Biochemist: A tyrosine on one strand of the target lies beneath two helices of our starting minibinder. The target is a Flavobacterium large polyvalent protein associated domain-containing protein, possibly just one domain of it.

Target sequence: MAYITTEAVKEMRNQLKQLYPLKQGWKFSVTREHYSSVRCCILQAPIELRQDANKEYESVNHFWLESHYKDFPAIQEVLKKVAGVLNQDNYNNSDLMTDYHDVGHYITLKVGDWDKPFTIKA

Starting binder sequence: SREFRERLRDIYEAVAYYEGKYDADEYRNFMGNVYFHFSGLLKRFGVEDPELSRLLRMALEISFLESDAEVYRRYRELVREFRRYLEEN

Predicted starting complex, target first:
């Protein structure tokens, strides 16, 4: 059954803050959306994370991350780490590709959001 | 089984909840999530149902459709057909 607790979401938020601290220019919104989903928006970073800087936000398809970001390795590395945190308890395994077989919750990953544009702070 | 049907209905409830709430890229991402969850459910319970396989394939196809308009249209179709399946089975 797809289900995620408020406690699990809070732990994901804390882990992201440890990997990518506010003091280094990182801001996240990590929320529980419908009892089965976590929504993560990267609101601020010290580097560009959008493939098109003219957009206020971009959705990240973590299912196709390597294909979609093949030409953006620095961005891909960040997004894989973020997706890894969101996905770490989904099937209790160490490989993002293998845990999509039996996921316990849904993941939405974005850079910015329609009402919270992505910003860079070096 | 009863457990399988409950888990299948949970997937449908999630899919139906997001109808009208995402943009096309969000739907593409969500459909990738649904594909893995749905395929895992079918495999875990050993279910081989052509209609469920078709619904699963629809989810995968939406996850990589290039046309935003087609993403929106196919998503609505998926919700409708998934609901119909549950009502008839």
């Amino acid at each position: 059954m797809a289900y995620i607790t408020t406690e699990a979401v809070k732990e994901m938020r804390n882990q992201l803050k440890q990997l990518y601290p506010l003091k280094q220019g990182w801001k996240f919104s990590v929320t529980r959306e419908h009892y089965s989903s976590v929504r993560c928006c990267i609101l601020q970073a010290p580097i560009e994370l959008r493939q098109d800087a003219n957009k206020e936000y971009e959705s990240v398809n973590h299912f196709w991350l390597e294909s979609h970001y093949k030409d953006f390795p620095a961005i891909q590395e960040v997004l894989k780490k973020v997706a890894g945190v969101l996905n770490q308890d989904n099937y209790n395994n160490s490989d993002l590709m293998t845990d999509y077989h039996d996921v316990g919750h849904y993941i939405t990953l974005k850079v910015g959001d329609w009402d919270k544009p992505f910003t860079i702070k070096a | 089984s009863r457990e399988f049907r409950e888990r299948l209905r949970d997937i449908y409830e999630a899919v139906a909840y997001y109808e009208g709430k995402y943009d096309a890229d969000e739907y593409r991402n969500f459909m990738g999530n649904v594909y893995f969850h749905f395929s895992g459910l079918l495999k875990r319970f050993g279910v081989e149902d052509p209609e469920l396989s078709r619904l699963l394939r629809m989810a995968l196809e939406i996850s990589f459709l290039e046309s935003d308009a087609e993403v929106y249209r196919r998503y609505r179709e998926l919700v409708r057909e998934f609901r119909r399946y549950l009502e008839e089975n």

Structural biologist: That tyrosine is the target's Y106, met by the binder's A14, F30, N33 and H37. Every structure and outcome here is a prediction, with no binding measurements behind it. Each round mutates the incumbent, the best binder so far.

Biochemist: Round one is E26R, in helix 2, where the glutamate forms salt bridges with target R39 and K110. What happens?

Structural biologist: It is predicted to be harmful, and we keep the starting design. No reliable pose emerges, probably because arginine puts positive charge against positive partners.

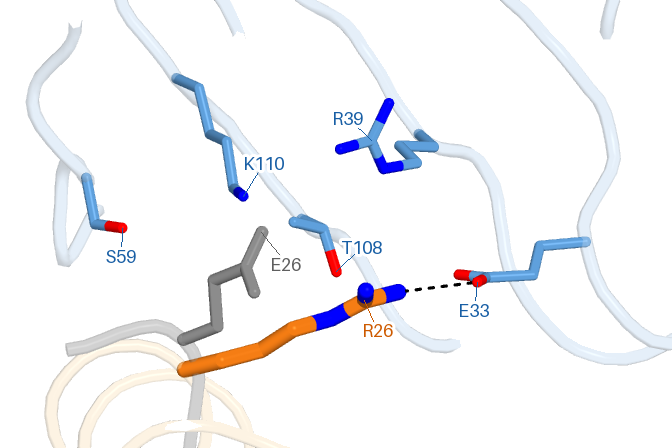
E26R near target R39 and K110, with the old side chain gray, the new one orange and target residues blue. These views use one predicted model apiece and draw its polar contacts as dashes; the description keeps to bonds found in a majority of the models.

Biochemist: What about I11W? This helix 1 isoleucine only grazes target Y106.

Structural biologist: It underperforms in silico and is dropped. The placement becomes uncertain; there may be no room for tryptophan.

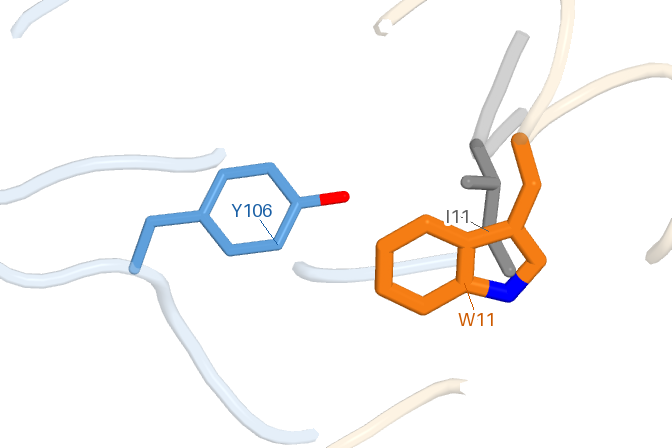
I11W beside target Y106.

Biochemist: Next, E26L with K43R. E26 has its salt bridges, while K43, also in helix 2, has no steady partner.

Structural biologist: The pair is predicted to be harmless but no advance, so the incumbent stays. L26 rests against target T108, and R43 remains unengaged. Elsewhere, binder K21 gains a salt bridge to target E33, which may help offset the lost ones.

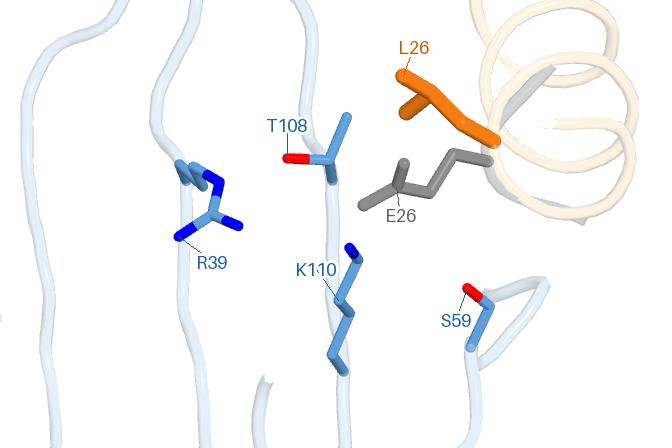
E26L among target R39, T108 and K110.

Biochemist: And E26Q with F36W? Besides removing that charge, it replaces a helix 2 phenylalanine lying against target F63.

Structural biologist: They come out level by the score and are not kept. Q26 leans on target K110, while W36 reaches N90, Y91 and N92, with a backbone hydrogen bond to N92. A neutral residue at 26 seems tolerable here, perhaps because other contacts compensate.

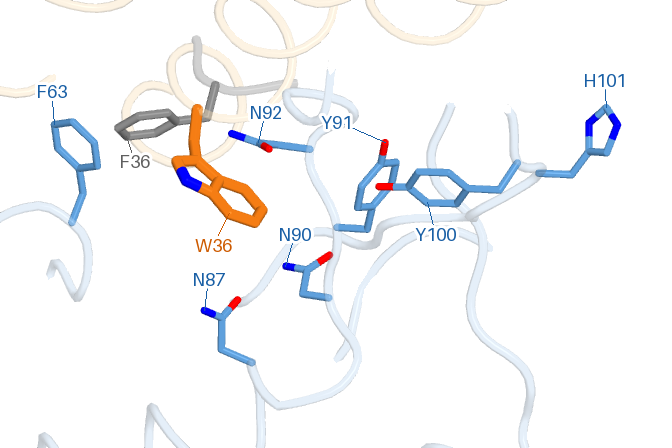
F36W with target F63, N90, Y91 and N92.

Biochemist: D10G removes a helix 1 side chain resting on target M1. Does that matter?

Structural biologist: Predicted affinity is about the same, and D10 stays. Glycine hardly reaches M1, so that contact probably contributes little.

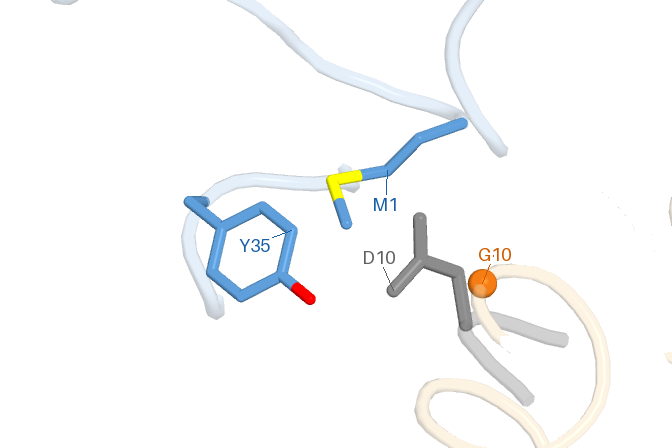
D10G near target M1 and Y35.

Biochemist: Now D23E and G32A. D23, in the loop after helix 1, skims target Y57, S59 and K110; G32, in helix 2, skims F63.

Structural biologist: Together they are expected to enhance affinity greatly, giving a new incumbent. E23 packs against and hydrogen bonds to target Y57 and forms a salt bridge with K110. A32 sets its methyl against F63. Each adds a carbon that plausibly closes a gap, but we cannot divide the credit.

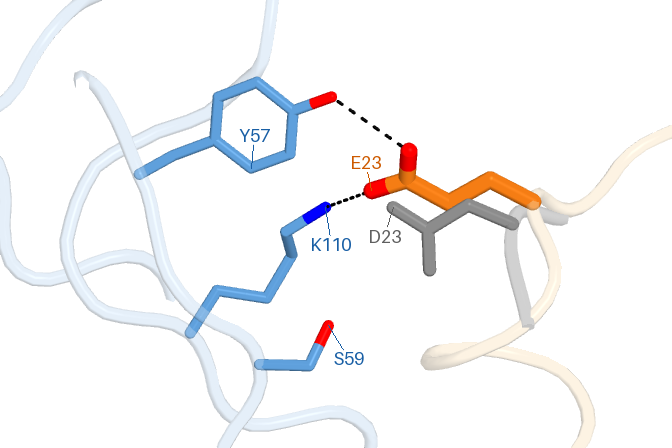
D23E with target Y57, S59 and K110.

Biochemist: How about N29Y with F36K? In helix 2, N29 hydrogen bonds to target N61 and the V60 backbone, and F36 lies against F63 and W64.

Structural biologist: This is far inferior by the score and is discarded. No dependable complex is predicted. Tyrosine may crowd a snug polar site, or lysine may suit the aromatic neighbours poorly.

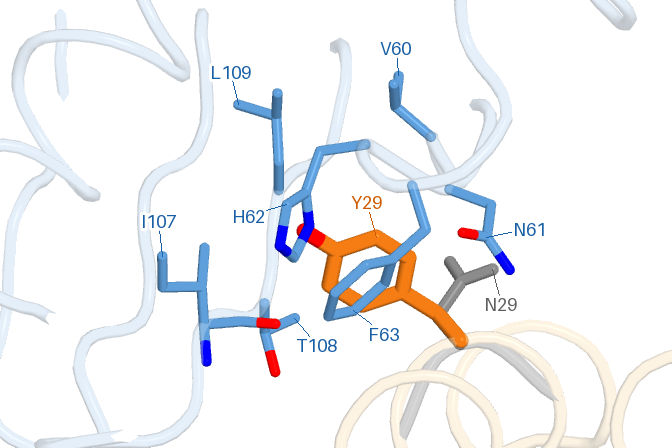
N29Y overlaid on the incumbent's pose, near target V60, N61 and H62.

Biochemist: Then A32R, V34M and F64L. Binder A32 sits on target F63, V34 in helix 2 brushes Y106, and F64 in helix 3 meets W64.

Structural biologist: The trio is predicted to be very harmful, so none survives. With the docking uncertain, I can only suspect that arginine overfills the space beside F63, or that the other substitutions disturb hydrophobic packing.

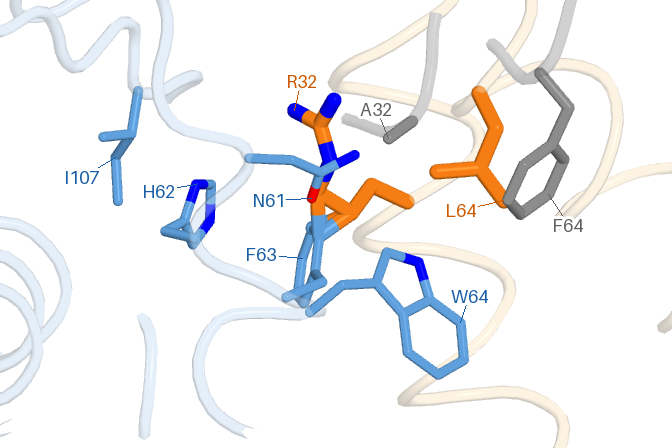
A32R and F64L near target F63 and W64.

Biochemist: What does N33G do? This helix 2 asparagine contacts target F63 and Y106 and hydrogen bonds to the I107 backbone.

Structural biologist: It outperforms the incumbent in silico and replaces it. G33 makes only glancing contacts, and binder E23 loses its salt bridge. However, binder N29 trades its bond to target V60 for hydrogen bonds to H62 and the I107 backbone. Glycine usually costs helix stability, but here the missing side chain may let the helix settle better.

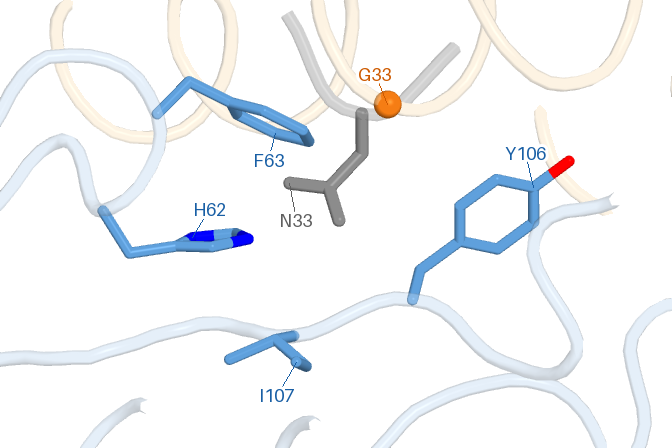
N33G among target H62, F63, Y106 and I107.

Biochemist: Next come R7E, Y18R and F36L. In helix 1, R7 touches target M1, while Y18 lies against E33 and hydrogen bonds to S37. F36 rests on F63.

Structural biologist: The combination is superior by the score, and all three carry forward. E7 hydrogen bonds to the target's M1 backbone, and R18 to both S36 and S37. L36 packs against H101 and V103 instead of F63. Arginine's long reach and multiple donors suit serine partners, though no mutation here is tested alone.

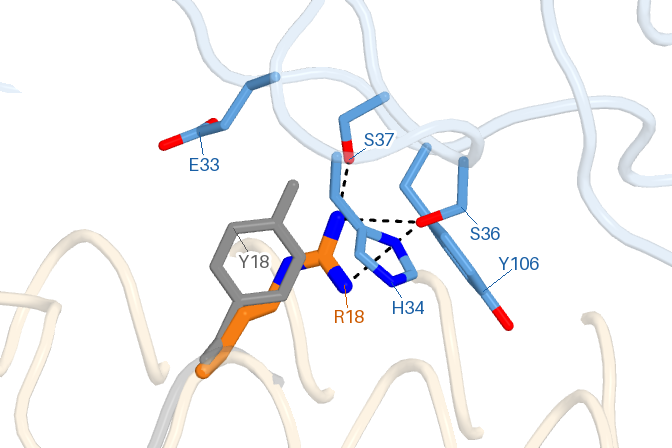
Y18R with target E33, S36 and S37.

Biochemist: Suppose we combine E26R with F30M. E26 still pairs with target R39 and K110, and F30, in helix 2, packs against Y106.

Structural biologist: That is expected to reduce affinity sharply, and we keep neither. The model cannot place the binder with confidence. Charge repulsion is again plausible, and losing the aromatic ring may add to it.

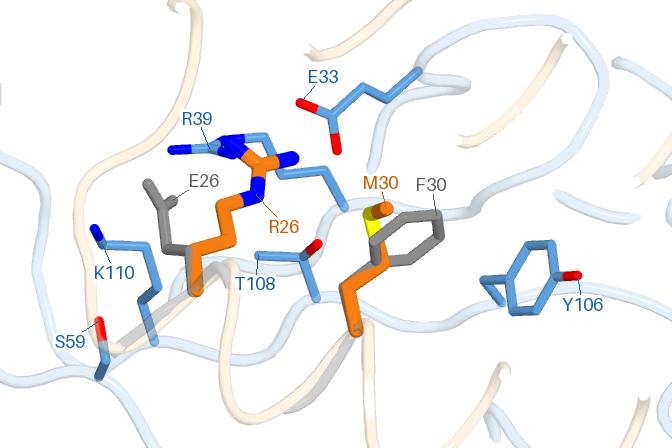
E26R and F30M overlaid on the incumbent's pose, near target R39, Y106 and K110.

Biochemist: And E26Q with K43M? Alongside E26's salt bridges, K43 now has one to target D99.

Structural biologist: The variant underperforms badly in silico and is set aside, with no trustworthy pose. E26Q was tolerated in an earlier combination, so the trouble may be K43M, the changed background, or neutralizing both sites at once.

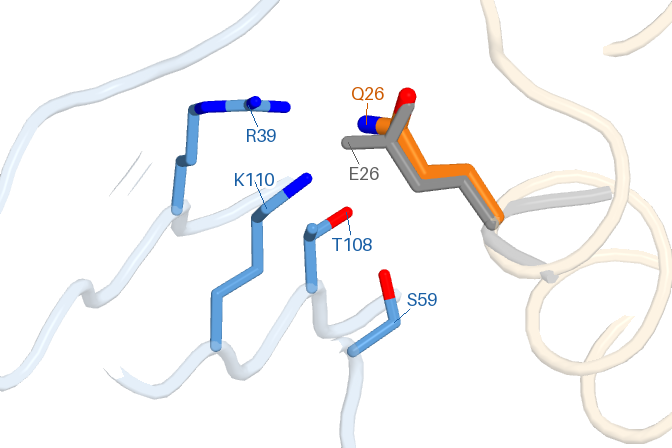
E26Q overlaid on the incumbent's pose, near target R39 and K110.

Biochemist: What of E13L, E26A and H37I? E13, in helix 1, grazes target H34 and Y35, and E26 has its usual partners. H37, in helix 2, contacts A2, V103 and Y106, hydrogen bonding to that tyrosine.

Structural biologist: They are predicted to do great harm, and the incumbent holds. The binding mode is unresolved. Alanine cannot make E26's salt bridges, nor isoleucine H37's hydrogen bond, and either loss could matter.

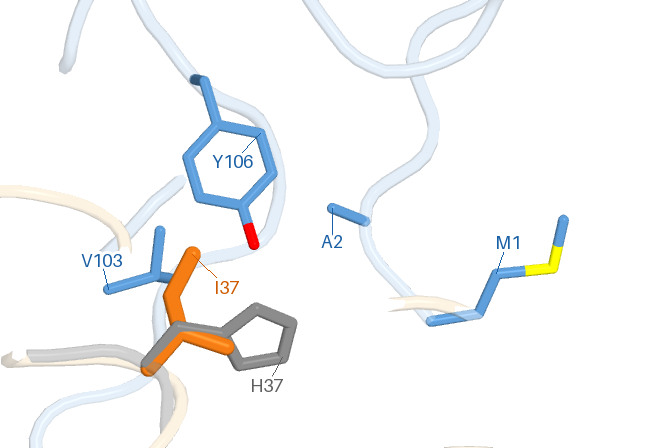
H37I overlaid on the incumbent's pose, near target A2, V103 and Y106.

Biochemist: Now A14V with N29L. A14, in helix 1, lightly touches target H34, S36 and Y106. N29 lies against N61 and hydrogen bonds to H62.

Structural biologist: By the score this is much inferior, so it goes. No convincing pose results. Leucine is close to asparagine in size but lacks its hydrogen bonding group, and branched valine may crowd position 14.

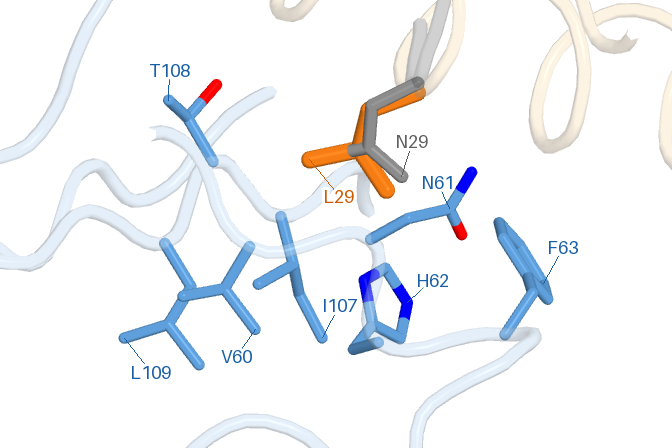
N29L near target N61, H62 and I107.

Biochemist: How do D25A, E26Y and F30Y fare? Along helix 2, D25 skims target S59, E26 pairs with R39 and K110, and F30 meets Y106.

Structural biologist: A large reduction in affinity is expected, and they are dropped. The arrangement is too uncertain to read, but removing acids near a basic patch while adding bulk could explain it.

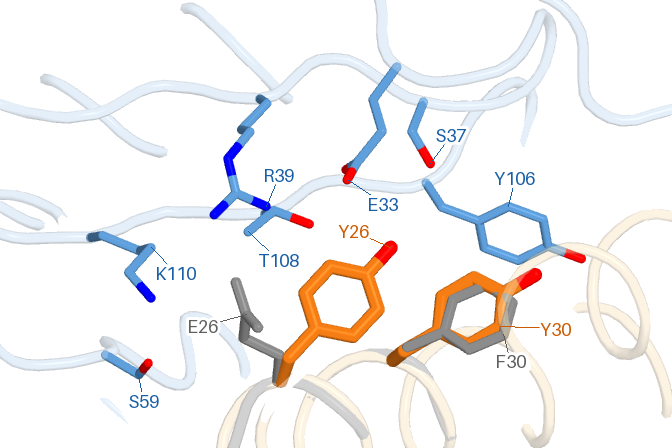
E26Y and F30Y overlaid on the incumbent's pose, near target R39, Y106 and K110.

Biochemist: What about N29D with A32R? N29 engages target N61 and H62, and A32 sits on F63.

Structural biologist: The pair strongly underperforms in silico and is not adopted. Yet D29 still hydrogen bonds to target H62 and packs against N61 and F63, while R32 retains contact with F63. Binder L36 shifts from V103 to F63. These contacts do not explain the size of the drop; partly burying new charges might.

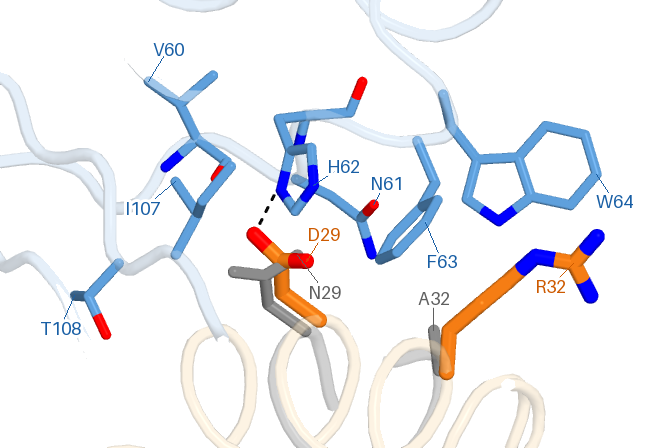
N29D and A32R with target N61, H62 and F63.

Biochemist: K43F alone, then, replacing the lysine paired with target D99?

Structural biologist: It is predicted to be severely harmful, and K43 stays. F43 packs against target Y100, and binder L36 again leaves V103 for F63. Aromatic packing apparently cannot replace the salt bridge, even though binder E23 regains its own with K110.

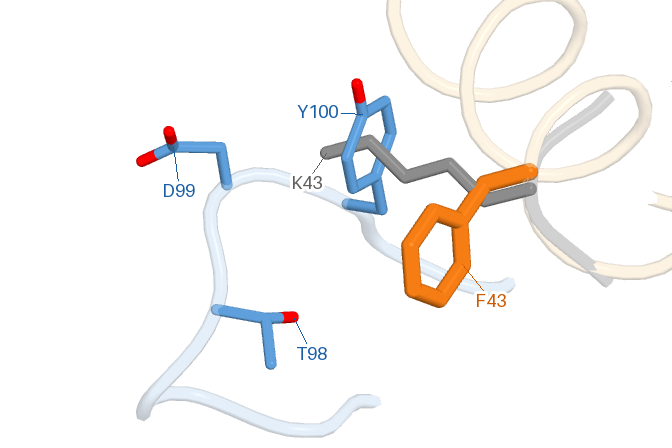
K43F beside target D99 and Y100.

Biochemist: Consider A14I, R18A and E26Q. A14 brushes target H34, S36 and Y106, R18 bonds to S36 and S37, and E26 pairs with R39 and K110.

Structural biologist: Expected affinity falls steeply, leaving the incumbent in place. No pose is credible. Polar contacts are forfeited at both 18 and 26, and isoleucine may be too large at 14, but these causes are inseparable.

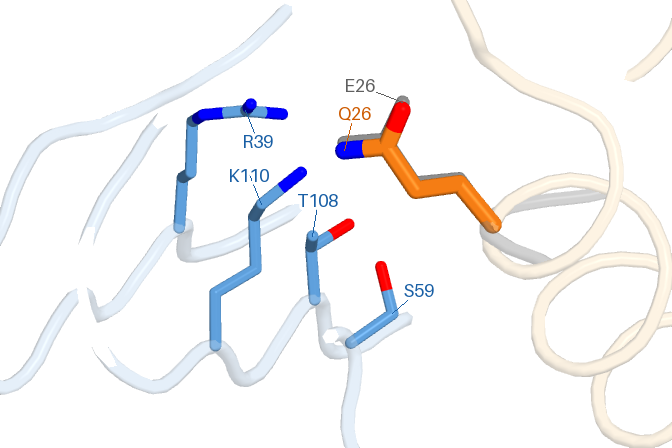
E26Q overlaid on the incumbent's pose, near target R39, T108 and K110.

Biochemist: And L36F with L65S? L36 lies against target H101 and V103, while L65, in a binder loop, has no lasting target contact.

Structural biologist: This is inferior by the score and is not retained. F36 returns to target F63, and binder R18 loses its hydrogen bond to S37. Leucine may fit better at 36, though L65S could instead unsettle the binder's fold.

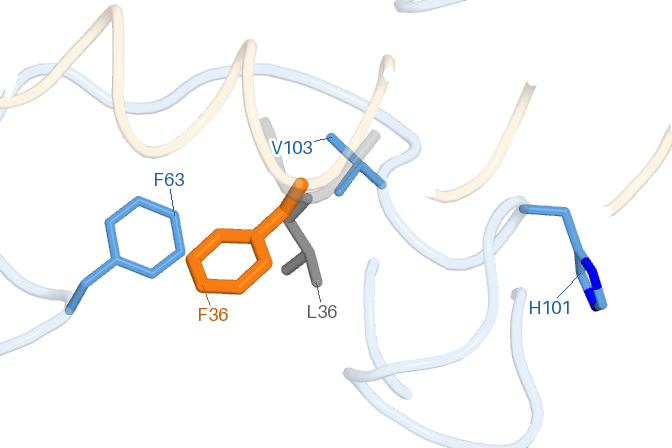
L36F with target F63, H101 and V103.

Biochemist: Which design is best overall?

Structural biologist: The one from round ten, carrying R7E, Y18R, D23E, G32A, N33G and F36L. It far outperforms the start in silico, and its interface is predicted with confidence.

Its sequence: SREFREELRDIYEAVAYREGKYEADEYRNFMAGVYLHFSGLLKRFGVEDPELSRLLRMALEISFLESDAEVYRRYRELVREFRRYLEEN

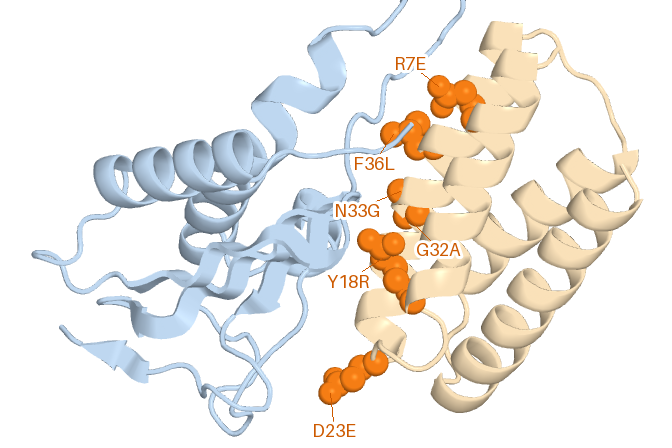
The final complex, with the target pale blue, the binder pale orange and side chains that differ from the start as orange spheres.

Biochemist: So what does this target want from a binder?

Structural biologist: The predictions favor an interface carried mainly by helix 2, with hydrophobic packing flanked by complementary charges. Binder F30, V34 and H37 gather around target Y106, with H37 also hydrogen bonding to it. Small residues suit the middle: alanine at 32 against target F63, and glycine at 33. Asparagine at 29 bonds to target H62, leucine at 36 meets H101 and V103, and the binder's F64 covers target W64.

For charge, they favor lysine at 43 opposite target D99 and glutamate at 26 opposite R39 and K110, although neutral residues at 26 were tolerated in early combinations. Around the edge, E23 reaches target Y57, R18 reaches S36 and S37, and E7 reaches the M1 backbone.

Single mutations argue against arginine at 26, tryptophan at 11 and phenylalanine at 43. Replacing N29, enlarging A14 and putting arginine at 32 also look unfavorable in the predictions, though that evidence comes only from combined mutations.